# Tuning a minibinder against a collagen-like protein

The target is a collagen-like protein from Cyclobacteriaceae.

Target sequence: MVALFVLPACEGPEGPQGPPGVAGVDGQDGEDGEDGISLLNLVVEAEVDFTAENNYSSAFTFEIGEGDNLLVYMLWNVIDEKPLWAPLPNTVFLDEEKTLIYNYQFTADFFMVFMTANTNLSEISEDWKLNHYFRIVYLPGDFLQTNAKIDLNDYEAVTKALGVSEADVVKLD

Starting binder: MSYEERLENNVKIIKEVFADLTDDPEELEEIAIDVLKEAFKENFDAYNPGLTLFEAMVKVVKRIKKLQ

Backbone model:
């Protein structure tokens, strides 16, 4: 209990204190300008602003085959020009009483990334809401069975197993 | 944001999401109304507004697929 707050103080806040979203990796939009090969797009990147107008969420259709799965990561930091992709759900302890979670949910028809909290979202500062980058990773149905030893919280390990490099990431605008 | 602006935004969101399921404008209007009715049953949650709307959309699409 007490040890938890001491650890962040010694090394600075545990990851969730500063807003992520160093836009240093905001290189390319319009990757799908060619009328894409969406079934071949295993990693999709989206910039999301969470606002009252969009219910602090971004929802859209996403073609998801039977038995397939999705994992979502968000850009949490850039250290020495290397992005740190944190897996969702990503929990932020704003203070000792207030918690914010970045999360996702999907069905065969819909995908959504969203914020939820134990406080009114309108009262959370804009730094936690604006200019956040997410990567949605598509897992074909046999991926989890054939890669059971991979740490799914490790974005680099997952994308390496999928054979996806940074050049293969499709950026939504 | 006013109540009317919020309603218009939600209708726009619903129609954009459901546009891949139908291109019939009258059906899209009916879907938007049905989704809003579902979301209002849940007392549109200020802590989870996106999830509230999403769950309503999922309930409506399940009903549409049952009828087909």
């Amino acid at each position: 209990m007490v040890a938890l707050f001491v650890l962040p103080a010694c090394e600075g806040p545990e990851g969730p204190q500063g807003p992520p979203g160093v836009a240093g990796v905001d290189g390319q939009d319009g990757e799908d300008g060619e009328d894409g090969i969406s079934l071949l797009n295993l990693v999709v990147e989206a910039e999301v602003d969470f606002t009252a107008e969009n219910n602090y969420s971004s929802a859209f259709t996403f073609e998801i085959g039977e038995g397939d799965n999705l994992l979502v990561y968000m850009l949490w930091n850039v250290i020495d020009e290397k992005p740190l992709w944190a897996p969702l759900p990503n929990t932020v302890f704003l203070d000792e009483e207030k918690t914010l979670i970045y999360n996702y949910q999907f069905t065969a028809d819909f995908f959504m990334v969203f914020m939820t909290a134990n406080t009114n979202l309108s009262e959370i500062s804009e730094d936690w809401k604006l200019n956040h980058y997410f990567r949605i990773v598509y897992l074909p149905g046999d991926f989890l069975q054939t890669n059971a030893k991979i740490d799914l919280n490790d974005y680099e390990a997952v994308t390496k197993a999928l054979g996806v490099s940074e050049a293969d990431v499709v950026k939504l605008d | 944001m006013s109540y009317e602006e919020r309603l218009e935004n939600n209708v726009k969101i619903i129609k954009e999401v459901f546009a891949d399921l139908t291109d019939d404008p009258e059906e899209l209007e009916e879907i938007a109304i049905d989704v809003l009715k579902e979301a209002f049953k849940e007392n549109f949650d200020a802590y989870n507004p996106g999830l509230t709307l999403f769950e309503a959309m999922v309930k409506v699409v399940k009903r549409i697929k049952k009828l087909q």

All structures and binding outcomes here are computed, and none has been measured.

## 1. Asp20 to Glu, Ala46 to Gly

This mutant is predicted to perform on par with the starting binder, which remains the parent sequence. Glu20 still rests against target Thr61, but loses the hydrogen bond that the shorter Asp made. Ala46, in a binder loop, only grazed the target, so Gly probably gives up little.

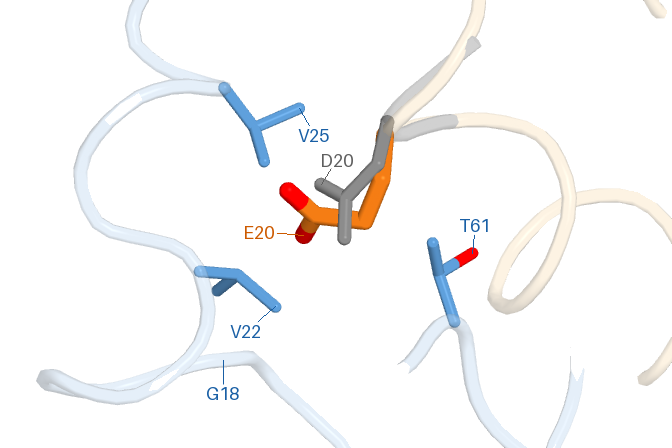
Asp20 to Glu near target Thr61, with the old binder overlaid on the new pose: old side chain gray, new one orange, target residues blue. The close-ups each come from a single predicted structure, whose polar contacts are dashed; the description keeps to bonds found in a majority of the models.

## 2. Asn9 to Gln, Asn10 to Leu, Phe54 to Arg

The computed result is a loss in affinity. In the parent sequence, Asn10 hydrogen-bonds to target Asn55, while Phe54, on helix 3, sits in a patch that includes target Phe110 and Met112. Leu cannot make that bond, and burying a charged Arg is probably costly, but the mutant cannot be placed reliably enough to confirm either idea.

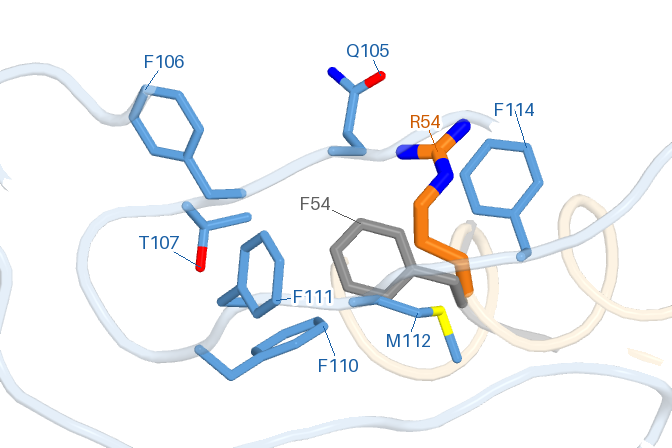
Phe54 to Arg, with target Gln105, Thr107, Phe110 and Met112.

## 3. Phe44 to Tyr, Pro49 to Met, Met57 to Lys

Should the binder carry these mutations, its affinity is expected to rise sharply, and this becomes the parent sequence. Where Met57 only brushed the target, Lys57 lies against its Ala59, Phe110 and Met112, presumably using the hydrocarbon part of the side chain. Neither Tyr44 nor Met49 holds a lasting contact, and binder Gly50 loses its backbone hydrogen bond to target Asn55. Position 57 may explain the gain, but it was not changed alone.

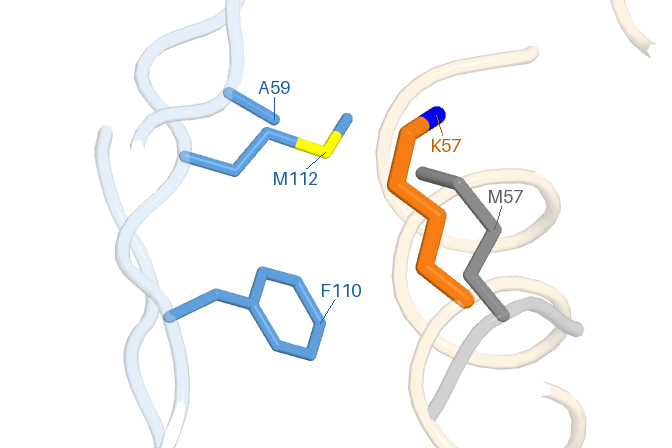
Met57 to Lys beside target Ala59, Phe110 and Met112, with the old binder overlaid on the new pose.

## 4. Met1 to Ala, Leu51 to Trp, Phe54 to Trp

With these mutations introduced, predicted affinity falls steeply. Ala1 loses Met's contacts with target Ala52 and Glu53. Trp54 keeps the same neighbors as Phe, and Trp51 reaches target Gln105 as well as Phe114. Two bulky rings a helical turn apart may crowd the interface, though the contacts alone don't show it.

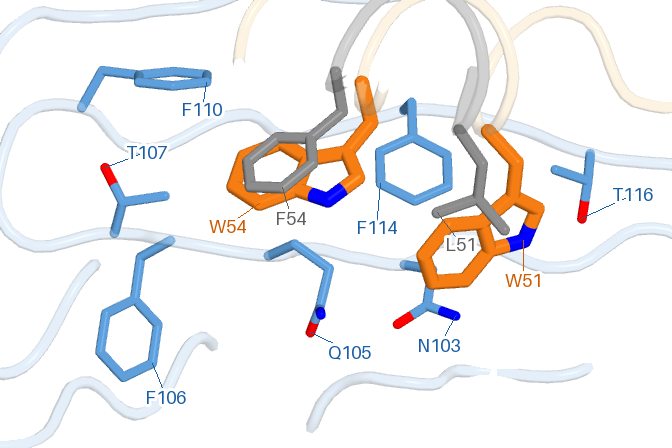
Phe54 to Trp and Leu51 to Trp, with target Gln105, Phe110 and Phe114.

## 5. Arg6 to Val, Phe54 to Leu

In the model, this mutant performs worse than the parent sequence. Binder position 6 skims target Asn55 either way. Leu54 still meets target Gln105, Phe110 and Met112 but no longer reaches Phe106 or Thr107, suggesting that a smaller hydrophobic side chain underfills the patch.

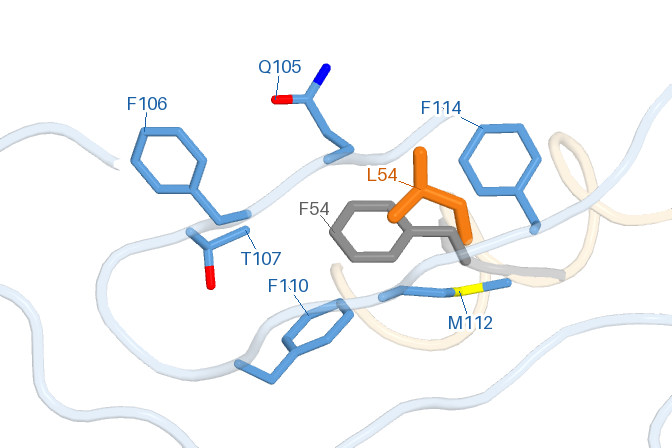
Phe54 to Leu, with target Gln105, Phe106, Thr107, Phe110 and Met112.

## 6. Asn48 to Met, Gly50 to Met

The prediction for this pair is a large loss in affinity, with no dependable bound structure. In the parent sequence, Asn48 lies near target Ala117, and Gly50 near target Met112 and Phe114. Glycine may let the start of helix 3 approach more closely than Met allows.

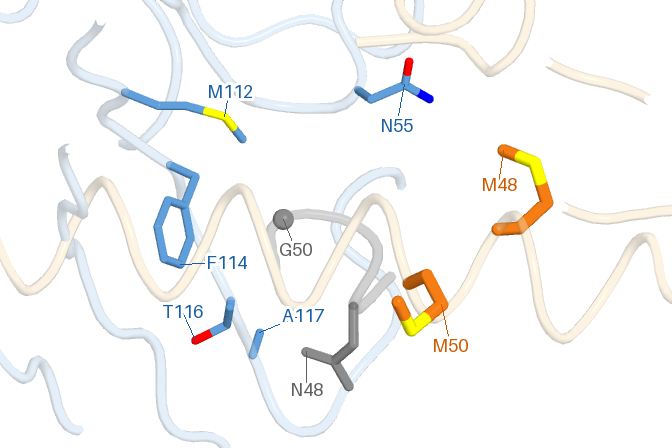
Asn48 to Met and Gly50 to Met, overlaid on the earlier pose near target Met112, Phe114 and Ala117.

## 7. Phe18 to Tyr, Ala46 to Leu, Phe54 to Ile

A binder with these changes is expected to bind far more weakly, and its placement is uncertain. Binder Phe18 and Phe54 both touched target Phe110. Adding a hydroxyl to one ring and replacing the other with branched Ile could disrupt that aromatic cluster.

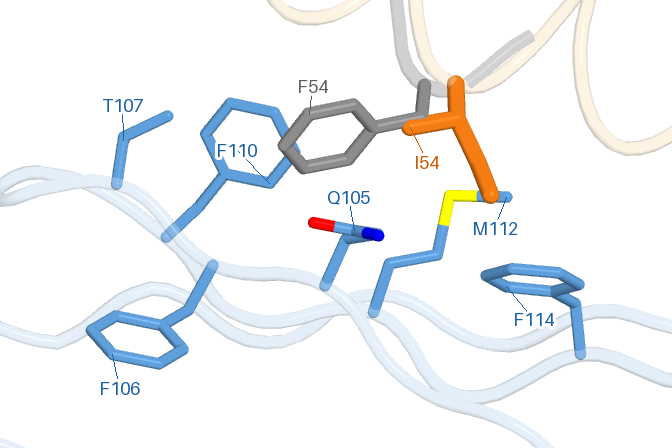
Phe54 to Ile, overlaid on the earlier pose near target Phe106, Phe110 and Met112.

## 8. Ile33 to Glu, Leu53 to Phe

With both mutations in place, computed affinity drops sharply. The contacts don't explain why: Phe53 meets target Asn55 just as Leu did, and position 33, on helix 2, stays off the interface. A charge there might unsettle the binder's own fold.

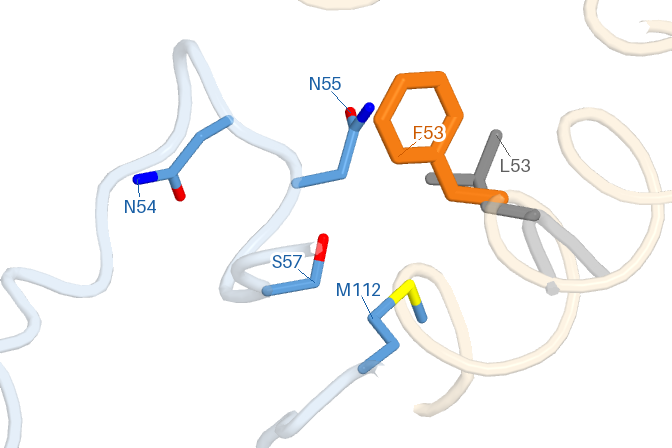
Leu53 to Phe, with target Asn54, Asn55, Ser57 and Met112.

## 9. Arg6 to His, Phe54 to Met, Lys57 to Leu

This mutant is predicted to do far worse than the parent sequence, and yields no trustworthy pose. Binder Phe54 and Lys57 both covered target Phe110 and Met112. Their replacements are hydrophobic, which hints that greasiness alone is not enough for this surface.

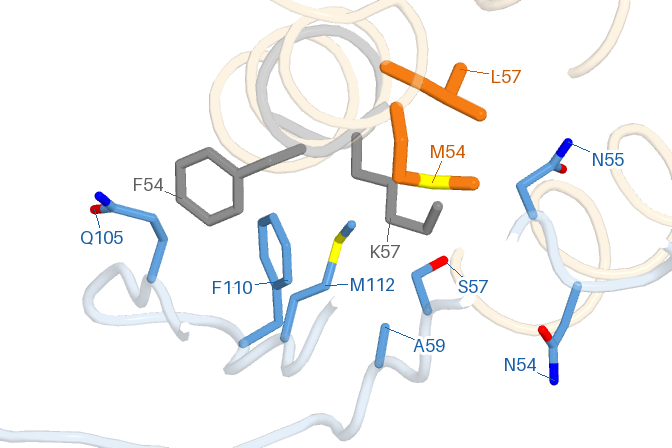
Phe54 to Met and Lys57 to Leu, overlaid on the earlier pose near target Ala59, Phe110 and Met112.

## 10. Met49 to Pro, Lys57 to Phe

The modelled outcome is a gain in affinity, making this the new parent sequence. The restored Pro49 nestles against target Asn55, Tyr56 and Leu121, and binder Gly50 regains its backbone hydrogen bond with Asn55. Phe57 covers target Ala59, Phe110 and Met112, as Lys did. Proline suits the first turn of a helix, and an uncharged ring suits a nonpolar surface, so either or both may help.

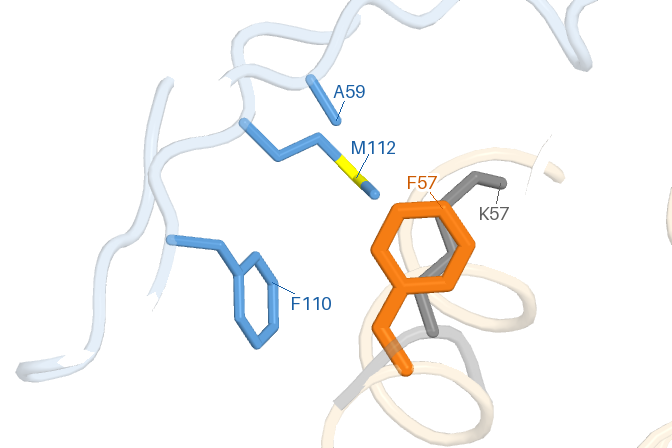
Lys57 to Phe, with target Ala59, Phe110 and Met112.

## 11. Ile13 to Val, Phe18 to Trp, Val61 to Ile

If the binder carries this set, its predicted affinity falls a long way. Trp18 and Ile61 keep their predecessors' partners, including target Phe110, while Val13 loses a light touch on the target's Glu53–Asn55 loop. Binder Phe57 also leaves target Ala59, and binder Asn9 loses a hydrogen bond to the backbone of Glu53. The larger side chains may be nudging the helices out of position.

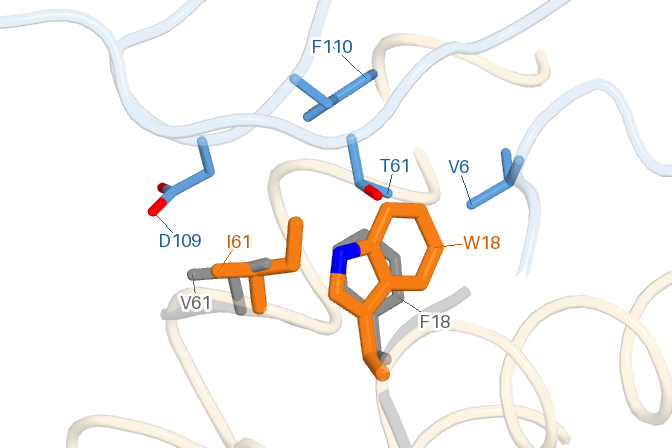
Phe18 to Trp and Val61 to Ile near target Thr61, Asp109 and Phe110, with the old binder overlaid on the new pose.

## 12. Leu21 to Phe, Glu55 to Asp

With this pair introduced, modelled affinity holds about steady, and the parent sequence stays. Unlike Leu, Phe21 reaches from helix 1 to target Thr61 and Asp109, while binder position 55 stays out of contact. Here, extra contact brings no clear benefit.

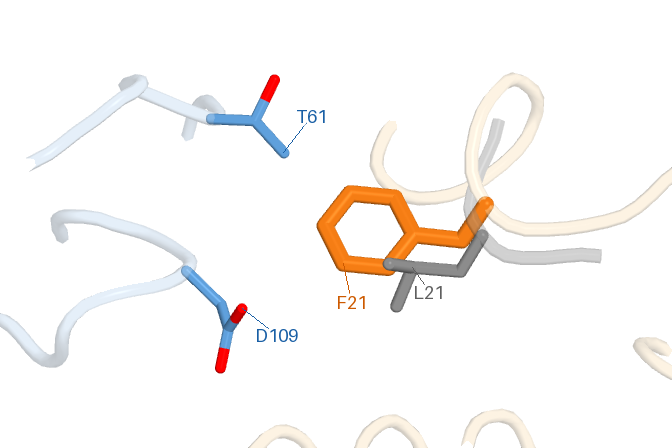
Leu21 to Phe, with target Thr61 and Asp109.

## 13. Asn10 to Phe, Pro49 to Gly, Leu51 to Met

Against the target, this mutant's computed performance is far below that of the parent sequence. Phe10 leans on target Asn54 and Asn55 but cannot supply Asn's hydrogen bond. Gly49 makes a backbone hydrogen bond to target Asn55, yet gives up proline's packing and probably loosens the start of helix 3. Met51 touches target Phe114, as Leu did.

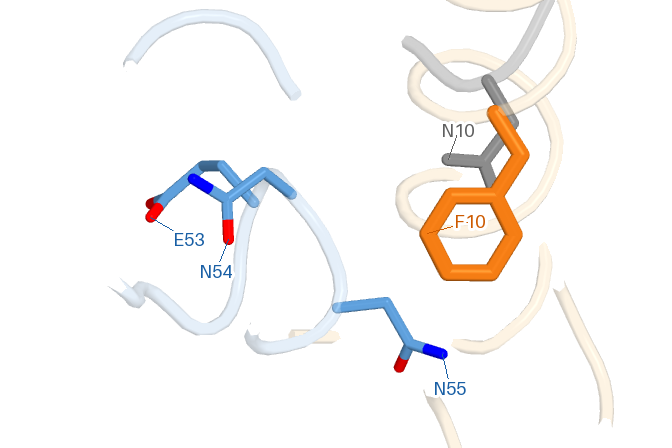
Asn10 to Phe, with target Glu53, Asn54 and Asn55.

## 14. Asp20 to Tyr, Gly50 to Asn

The calculation gives a large loss in affinity and leaves the binding pose unresolved. Asp20 had no stable target partner in the parent sequence, whereas Gly50 bonded backbone to backbone with target Asn55. As with Met in mutant 6, there may be no room for a side chain at position 50.

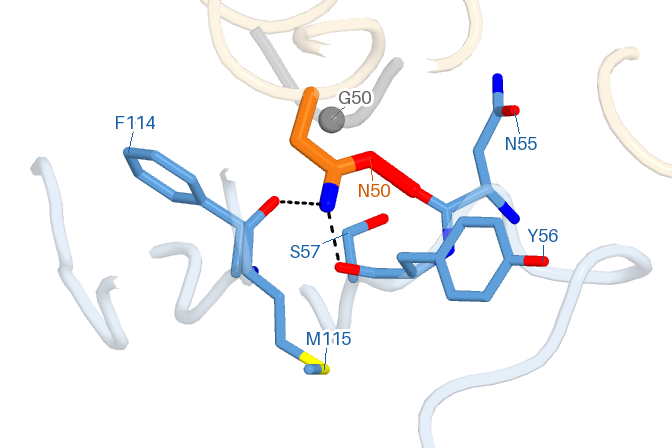
Gly50 to Asn, with target Asn55, Tyr56, Ser57 and Phe114.

## 15. Leu21 to Phe, Val35 to Ala, Leu53 to Val

Should the binder take these mutations, its affinity is predicted to rise, and all three are kept. Phe21 again reaches target Thr61 and Asp109, while Ala35 lies off the interface. The smaller Val53 stays against target Asn55 but lets go of Met112. Phe21 brought no gain alongside Asp55 in mutant 12, so the smaller side chains may contribute, though the contacts don't settle it.

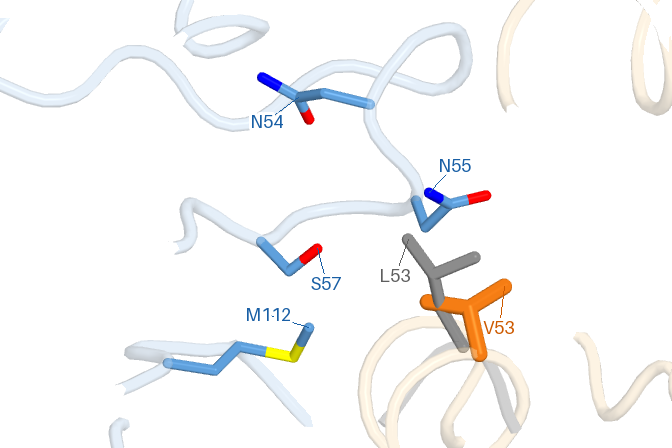
Leu53 to Val, with target Asn54, Asn55, Ser57 and Met112.

## The resulting design

Mutant 15 is the best overall, with a confidently modelled interface and far better predicted binding than the start. Its net mutations are Leu21 to Phe, Val35 to Ala, Phe44 to Tyr, Leu53 to Val and Met57 to Phe.

Final sequence: MSYEERLENNVKIIKEVFADFTDDPEELEEIAIDALKEAFKENYDAYNPGLTVFEAFVKVVKRIKKLQ

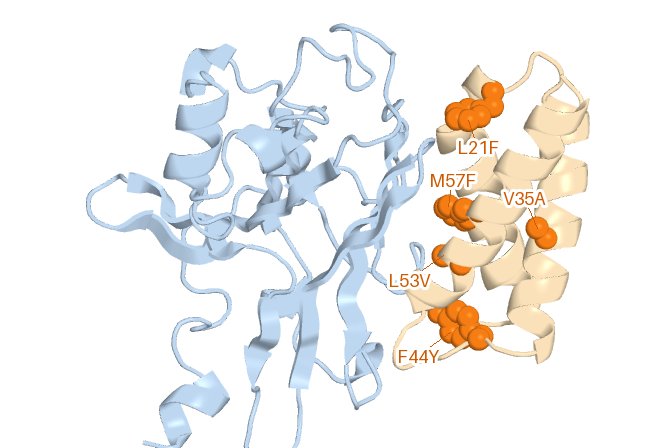
The whole final complex, with the target pale blue, the binder pale orange and side chains that differ from the start as orange spheres.

## What this target wants

The predictions favor aromatic packing on the target's strands around Phe110 and Met112. Binder Phe54 and Phe57 supply it, flanked by Phe18, Val58 and Val61. Lys can also cover that surface from position 57, but every mutant replacing Phe54 fares worse, whether with Arg, Trp, Leu, Ile or Met.

Near the target's Asn55 loop, the models favor a close approach: rigid Pro49, bare Gly50, a modest aliphatic residue at binder position 53 and a hydrogen bond from Asn10. At the edges, binder Tyr47 makes a backbone hydrogen bond with target Ala117, and binder Lys65 forms a salt bridge with target Asp109, though neither was varied.

The predictions argue against a side chain at binder position 50, Trp at 18, 51 or 54, and hydrophobic replacements for Asn10. Because every mutant combines mutations, these position-by-position preferences remain inferences.